Target, an HTH MarR-type domain-containing protein from Alphaproteobacteria: MTIDPDSAFTDPLDAMLGFHLRRTAAAVTGALGEALAPLGLNPGEATLLRLIGANPGCSQSDIARALRAQPANLVPLINKLALSGLLEKGAGKGRAIPLTLTAEGQALHGRVCAAFDAHEARIGRSIPMEQRHDVIALLRQICLDACCGPA

Starting antibody Fv, numbered sequentially along each chain: VH: EVQLVESGGDLVKPGGSLKLSCAASGFTFSSKPMSWVRQTPDKRLEWVATIDRTGTATYYPDTVKGRFTISRDNAKNTLYLQMSSLKSEDTAMYYCTRYGVGPPGVKLYIAYWGQGTSVTVSS VL: NIMMTQSPSSLAVSAGEKVTMNCKSSQSLLGEFGSSNELAWYQQKPGQSPKLLIYWVSKRYSGVPDRFTGSGSGTDFTLTISSVQTEDLAVYYCHQLDANLVETFGGGTKLEIK

Predicted structure:
Amino acid sequence: MTIDPDSAFTDPLDAMLGFHLRRTAAAVTGALGEALAPLGLNPGEATLLRLIGANPGCSQSDIARALRAQPANLVPLINKLALSGLLEKGAGKGRAIPLTLTAEGQALHGRVCAAFDAHEARIGRSIPMEQRHDVIALLRQICLDACCGPA
Amino acid sequence: EVQLVESGGDLVKPGGSLKLSCAASGFTFSSKPMSWVRQTPDKRLEWVATIDRTGTATYYPDTVKGRFTISRDNAKNTLYLQMSSLKSEDTAMYYCTRYGVGPPGVKLYIAYWGQGTSVTVSS
Amino acid sequence: NIMMTQSPSSLAVSAGEKVTMNCKSSQSLLGEFGSSNELAWYQQKPGQSPKLLIYWVSKRYSGVPDRFTGSGSGTDFTLTISSVQTEDLAVYYCHQLDANLVETFGGGTKLEIK
């Protein structure tokens, strides 16, 4: 909600980090969904392809750690990508099974990477290049503070 | 032209066993996931089993788990369904099916159906 | 498991009329990391195997006439035939594949031509 500065209405949320973080996350997620729609992928599927493509032979547990997600929430997506012929599961059992992209998965991964790069350039266009690491570091610290309590 | 030709349907007694086959042609069989779907006498459609392109991952509904085994021989372009401990409710027309996968993306759907092979389980 | 409920169970219309049939899922077909909506429609003419009409809710399969349209999202889906032809006499089934790769079909809608 945008506040008209000539209004008597007071917006106590405008100074709150949490409010802005939630709004930013919703807007960025929506924009990413639009960027991925021509590929027929949702953000979760695209993120899995990007992680596996960057880390051939990684496990479901590695992906769960990277995303801070429950491994059980990833199993259905991994199985769907495998059934669709985009990735292969190597030898082993359970969440330790190594994952690699097929030739078709690698081709789609290339298009996913291009879509993410364009999206990142768009959402970060107002952030000077020399400040990007600092912004990311602040966001990571806020995430840690929210999940880990007082140091 | 995609063709799926089922065979092996028969009349069997409850508790019996039967193995269905599906000869596939007109596409690269080893690159496609496959499934079996059955149609019961009341015309309801039920998914029975799915197998990935290599034959290593298989999926079943609870109604047939432990009794049915889907398998494939990619060298012979043949899909199989081994059925055991057959029950009267397994009476159906059994269809061999091939998935389509919609590049781009991961959309799965049943693109082709065979003509079916009839299985009757009665005493 | 996700139940698929189709309505009506049967209907009869005259050639040239518009037909709408419904499919409802017992849970949203949207997956956890975003939407999936893997819903399809199949046509089974008398004495034939089912054939794919529509996948991904609204995409017509190759060779399917323009008069067939799919729509919906989440739990509520429709198949519409804008001007029914005599060759459209069939039973129509909706189908879903869920995030756990479990597949279910609706009970079917039988379309008759008066």

The target site combines a helix running from N73 to S84, the neighboring stretch from A37 to E45, and nearby L86 and E88. It offers several leucines, a positively charged K80 and the backbone around G40. All structures and binding effects described here are computed, not measured.

The first candidate combines heavy-chain G105L with light-chain E38P. The glycine makes a backbone hydrogen bond with target L39, and the glutamate forms a salt bridge with target K80. Compared with the starting design, it is predicted to bind far worse. No reliable binding pose emerges. Proline cannot pair with lysine, and leucine may restrict the CDR-H3 loop, so either mutation could be responsible.

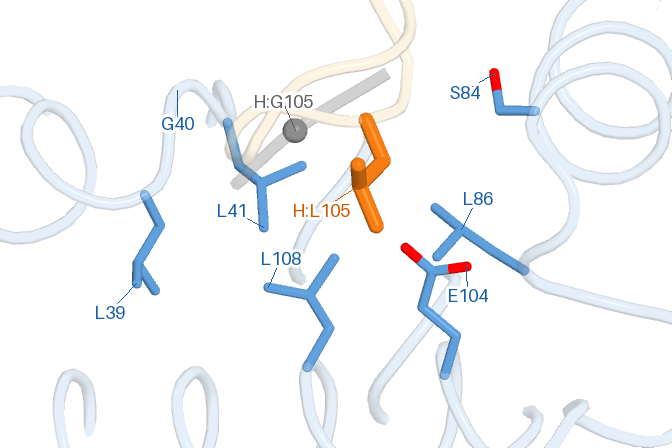
Heavy-chain G105L near target L39, G40 and L41, with the old side chain gray, the new one orange and target residues blue. Dashes in these pictures mark polar contacts in a single prediction; the description keeps to bonds found in a majority of the models.

The next candidate pairs light-chain E38D, at the salt bridge to target K80, with light-chain A99V, where alanine grazes target P76. The modelled interface is plausibly more stable, and this becomes the working design. Aspartate keeps the bridge despite lying near the like-charged target E45, while valine lightly touches target P76 and L77. Contacts shift elsewhere too: heavy-chain V106 gains a backbone hydrogen bond with target G40, and heavy-chain K107 a salt bridge with target E104. The benefit may come from this resettling.

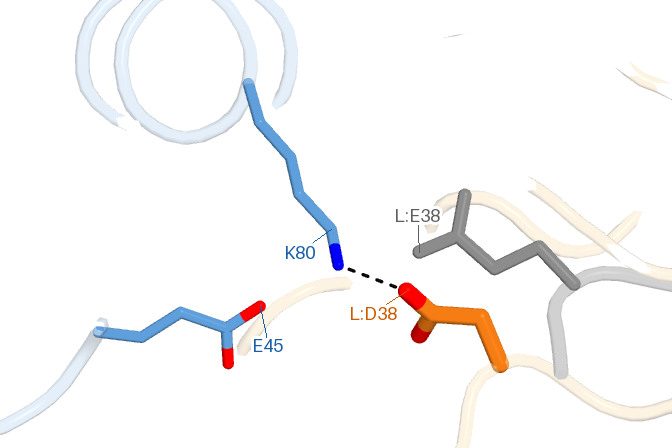
Light-chain E38D with target E45 and K80.

Heavy-chain I51Y replaces a residue that brushes target L83, while light-chain D38N alters the partner of target K80. Predicted affinity sinks far below that of the working design. The complex has no dependable pose. Asparagine resembles aspartate but lacks its charge, suggesting that the salt bridge matters, although the bulky tyrosine could also be at fault.

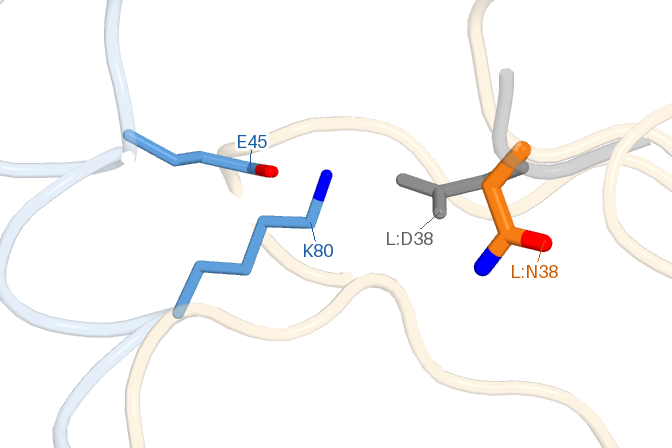
Light-chain D38N, overlaid on the earlier design's pose, with target E45 and K80.

Light-chain L97M and L101Y change two CDR-L3 leucines that lie against target K80, with L101 also meeting target N79. If both are introduced, binding is expected to weaken greatly. The model finds no convincing arrangement, so the cause is uncertain; a flexible methionine or a large tyrosine may fit poorly against the helix.

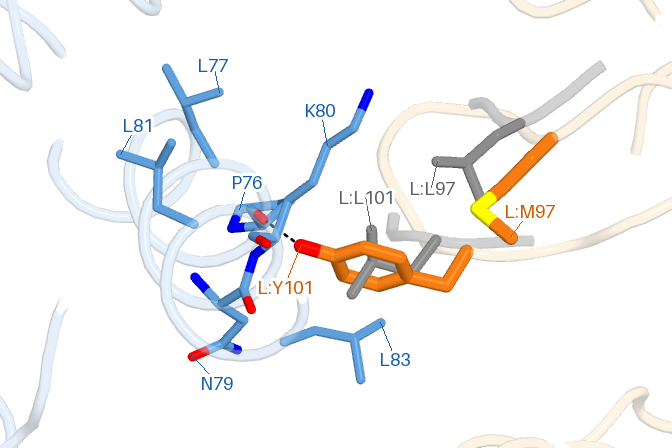
Light-chain L97M and L101Y near target N79, K80 and L83.

In CDR-H3, heavy-chain V106P and K107H come together. The valine contacts target E45 and K80 and hydrogen-bonds to the G40 backbone, while the lysine pairs with target E104. For predicted binding, the pair is beneficial, and it enters the working design. Proline nestles among target L41, L81 and L86, with a backbone hydrogen bond to S84, and histidine bonds to the target G40 backbone. Heavy-chain P104 also settles against target L39 and G40. Better nonpolar packing and a stiffer loop may outweigh the lost salt bridge, though neither mutation is tested alone.

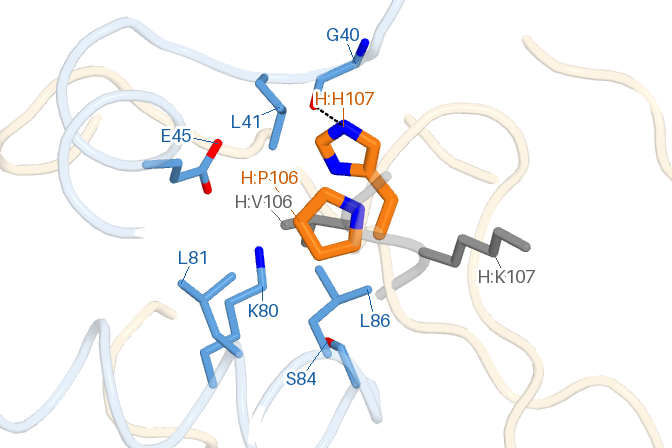
Heavy-chain V106P and K107H with target G40, L41, L81, S84 and L86.

Light-chain F33Y changes a ring resting on target G44, N73 and L74, and light-chain S36D replaces a hydrogen-bond partner of target K80. Versus the working design, this candidate is predicted to bind about equally well, and it is not adopted. Tyrosine only skims target G44, but D36 bonds to target K80 through a backbone contact, and light-chain S35 gains hydrogen bonds to target E45 and K80. The polar gains may offset the lost packing.

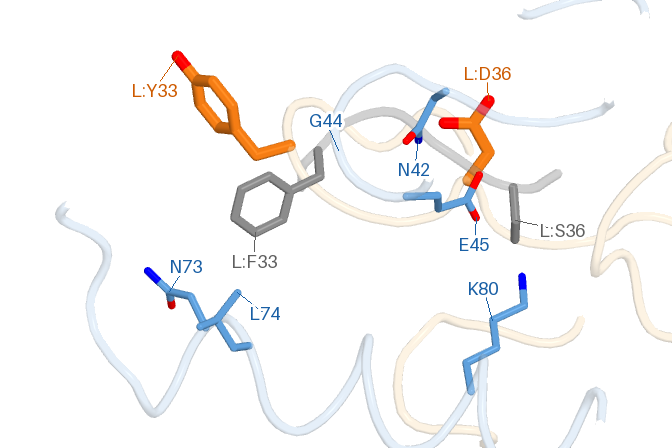
Light-chain F33Y and S36D near target G44, E45, N73, L74 and K80.

Heavy-chain L108A shortens a side chain lying against target K80 and L83, and light-chain S36A removes the hydroxyl from the serine bonded to K80. The computed interface is plausibly much less stable. No trustworthy pose is found. Both mutations trim residues around the same lysine, which may leave it poorly held.

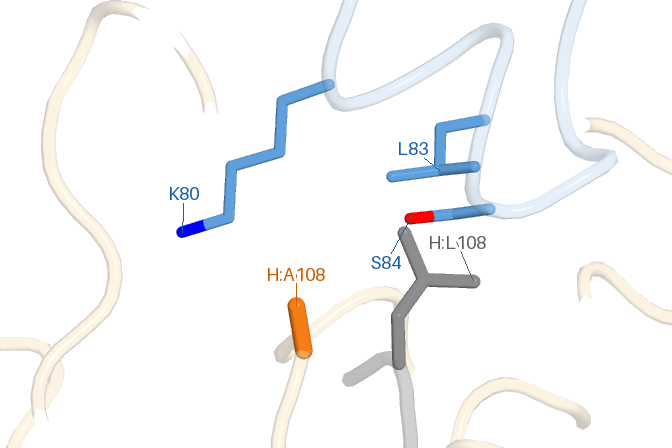
Heavy-chain L108A with target K80, L83 and S84.

Heavy-chain P33I and P104W replace two prolines, the first touching target L83 and the second target P38, L39 and G40. The variant's predicted affinity falls far below the working design's. Isoleucine still reaches L83, but tryptophan makes only glancing contacts. Heavy-chain R53 loses its salt bridge to target E88, and heavy-chain L108 leaves target K80. The prolines may help hold their loops in a shape that fits.

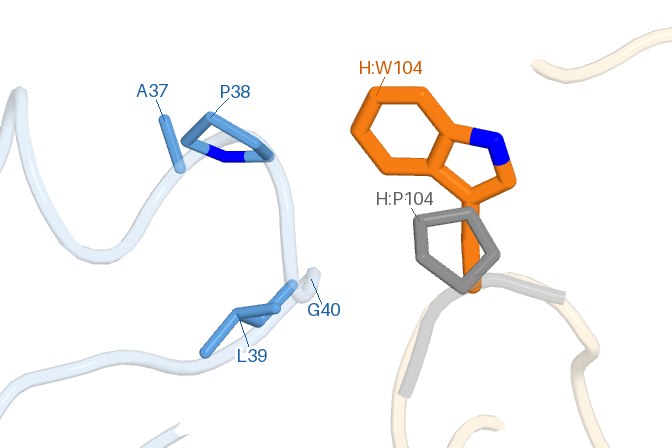
Heavy-chain P104W beside target A37, P38, L39 and G40.

Heavy-chain P106V restores valine beside target L41, L81 and L86, while light-chain S36G removes the serine side chain at target K80. With these mutations, binding is expected to weaken sharply. Valine keeps the proline's contacts, but glycine scarcely reaches K80, and heavy-chain L108 loses its contact with that lysine. A looser hold on K80 or more flexible loops could explain the drop.

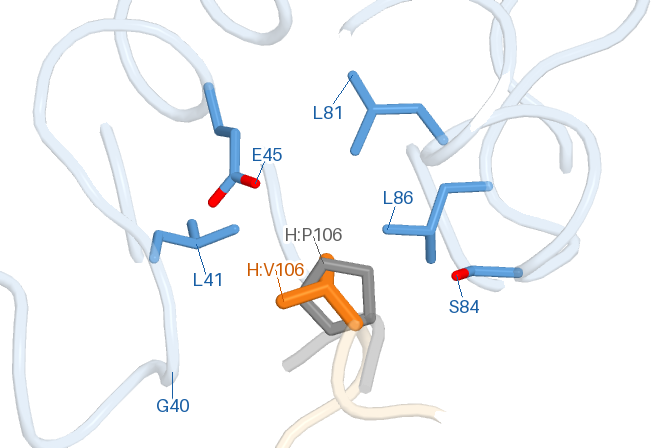
Heavy-chain P106V among target L41, L81, S84 and L86.

Heavy-chain L108N changes the leucine against target K80 and L83, and light-chain F33H the ring against target G44, N73 and L74. As far as predicted binding goes, the combination is strongly detrimental. It yields no credible pose. Both replacements are more polar, and burying them probably costs more than it returns.

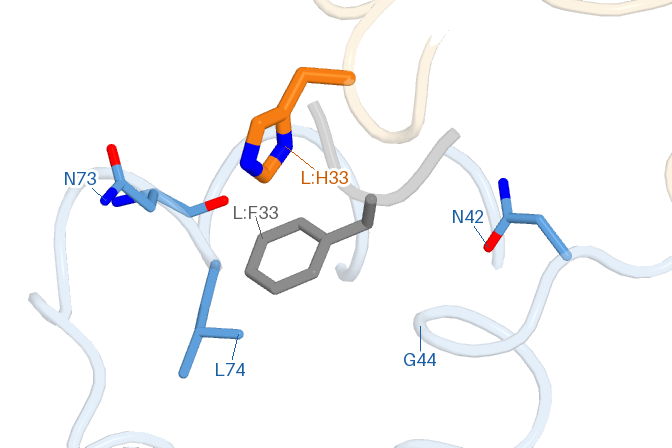
Light-chain F33H, overlaid on the earlier design's pose, near target G44, N73 and L74.

Heavy-chain P104L alters the proline along target P38 to G40, and light-chain N100F enlarges a residue just touching target P76. Against the working design, this candidate is predicted to bind much worse. Phenylalanine does rest on P76, but leucine contacts only target L39. Heavy-chain P106 loses its bond to target S84, and heavy-chain L108 slips off target K80. The added packing apparently cannot repay the disturbance to CDR-H3.

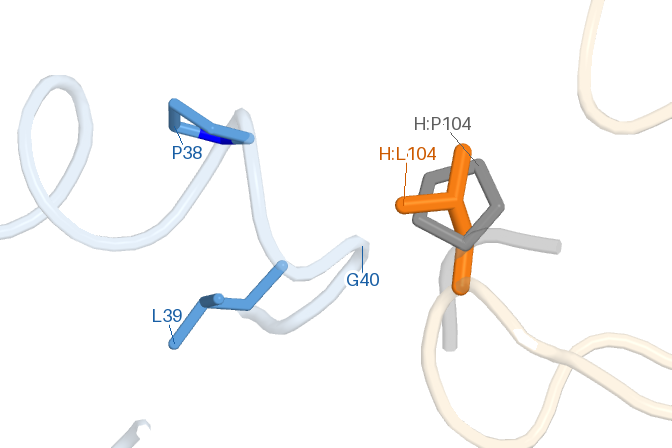
Heavy-chain P104L with target P38, L39 and G40.

Heavy-chain G105N replaces the glycine bonded to the target L39 backbone, and light-chain V99Y the valine now resting on target P76. The modelled interface is plausibly less stable. Tyrosine keeps the P76 contact, but asparagine makes a backbone hydrogen bond to target S84 instead of L39, and heavy-chain P104 leaves target L39 and G40. This rearrangement suggests that the loop relies on glycine's conformational freedom.

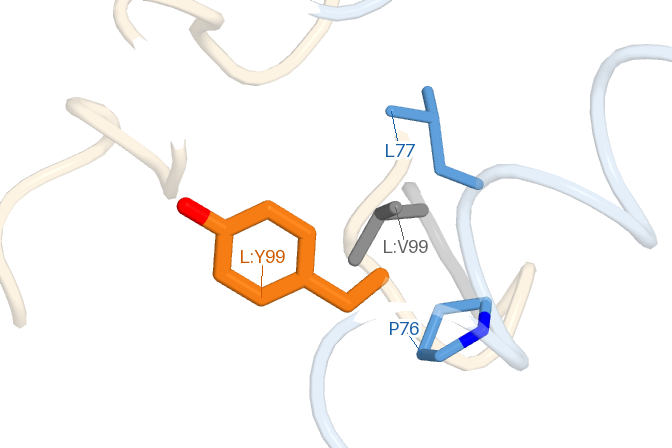
Light-chain V99Y near target P76 and L77.

Heavy-chain Y59L changes a tyrosine that grazes target N79, while light-chain L101F changes a leucine against target N79, K80 and L83. Predicted affinity drops well below the working design's, by a large margin. The new leucine makes no consistent contact, and phenylalanine keeps all three partners. Heavy-chain L108 loses target K80, perhaps through crowding by the ring, but the contacts do not fully explain so large a fall.

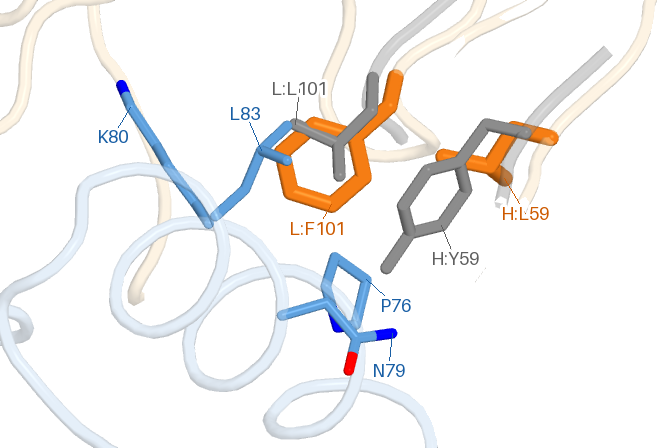
Heavy-chain Y59L and light-chain L101F near target N79, K80 and L83.

Heavy-chain P104E puts a charge where proline meets target P38 to G40, and light-chain S36N changes the serine bonded to target K80. If both are made, binding is expected to weaken. Each new residue hydrogen-bonds to the target G40 backbone. These bonds seem insufficient to replace the proline's packing, the heavy-chain P106 bond to target S84, and the contacts of light-chain S36 and heavy-chain L108 with target K80.

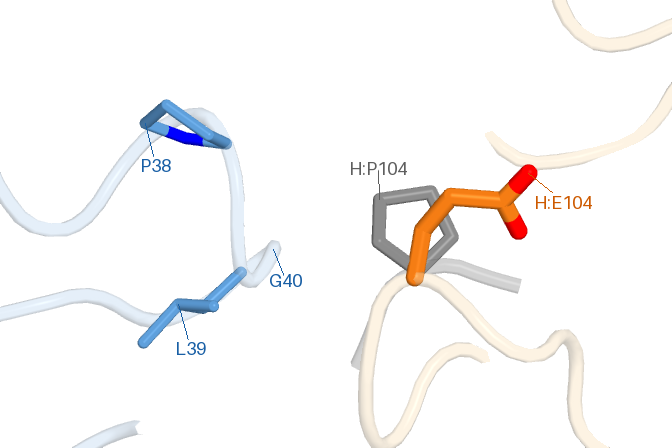
Heavy-chain P104E with target P38, L39 and G40.

Heavy-chain P104W, again at the proline against target P38 to G40, is now paired with light-chain E32Q, at a residue brushing target N73. For predicted binding, the pair is detrimental. Glutamine keeps the faint contact, whereas tryptophan touches its neighbors only lightly and heavy-chain P106 loses its bond to target S84. With so little change at position 32, the loss of proline is the likelier cause.

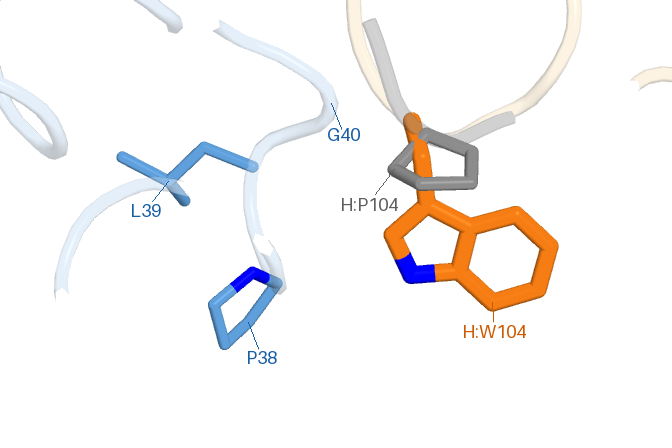
Heavy-chain P104W near target P38, L39 and G40.

The best design overall carries light-chain E38D and A99V with heavy-chain V106P and K107H. It is predicted to bind far better than the starting design, with moderate confidence in the modelled interface.

Final design: VH: EVQLVESGGDLVKPGGSLKLSCAASGFTFSSKPMSWVRQTPDKRLEWVATIDRTGTATYYPDTVKGRFTISRDNAKNTLYLQMSSLKSEDTAMYYCTRYGVGPPGPHLYIAYWGQGTSVTVSS VL: NIMMTQSPSSLAVSAGEKVTMNCKSSQSLLGEFGSSNDLAWYQQKPGQSPKLLIYWVSKRYSGVPDRFTGSGSGTDFTLTISSVQTEDLAVYYCHQLDVNLVETFGGGTKLEIK

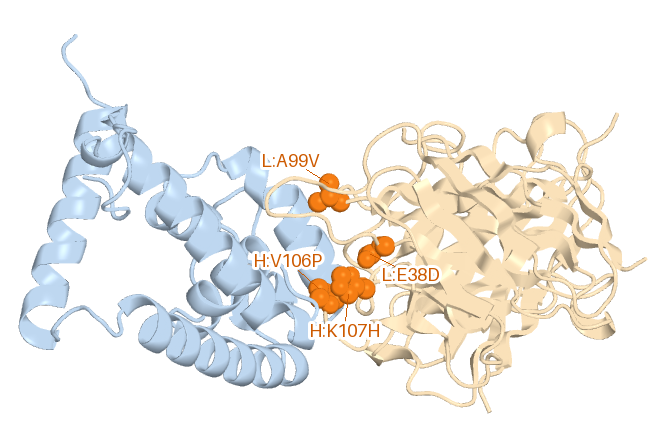
The final complex, with the target pale blue, the binder pale orange and side chains that differ from the start as orange spheres.

The predictions favor a binder that surrounds target K80, using an acidic residue at light-chain 38, a hydrogen-bonding residue at light-chain 36, and leucines at heavy-chain 108 and light-chain 97 and 101. Heavy-chain P33 and T50 help cover target L83, and heavy-chain R53 pairs with target E88. Light-chain F33 supplies a ring against target G44, N73 and L74, where tyrosine is tolerated alongside light-chain S36D.

In CDR-H3, the predictions favor the compact heavy-chain run of P104, G105, P106 and H107, which follows the target backbone at L39 and G40 and sets a nonpolar ring among target L41, L81 and L86. They disfavor replacing heavy-chain P104 or G105, removing the charge at light-chain 38, shrinking heavy-chain L108 or making it polar, and placing an aromatic residue at light-chain 101. Because every candidate changes two positions, these preferences remain inferences about the individual residues.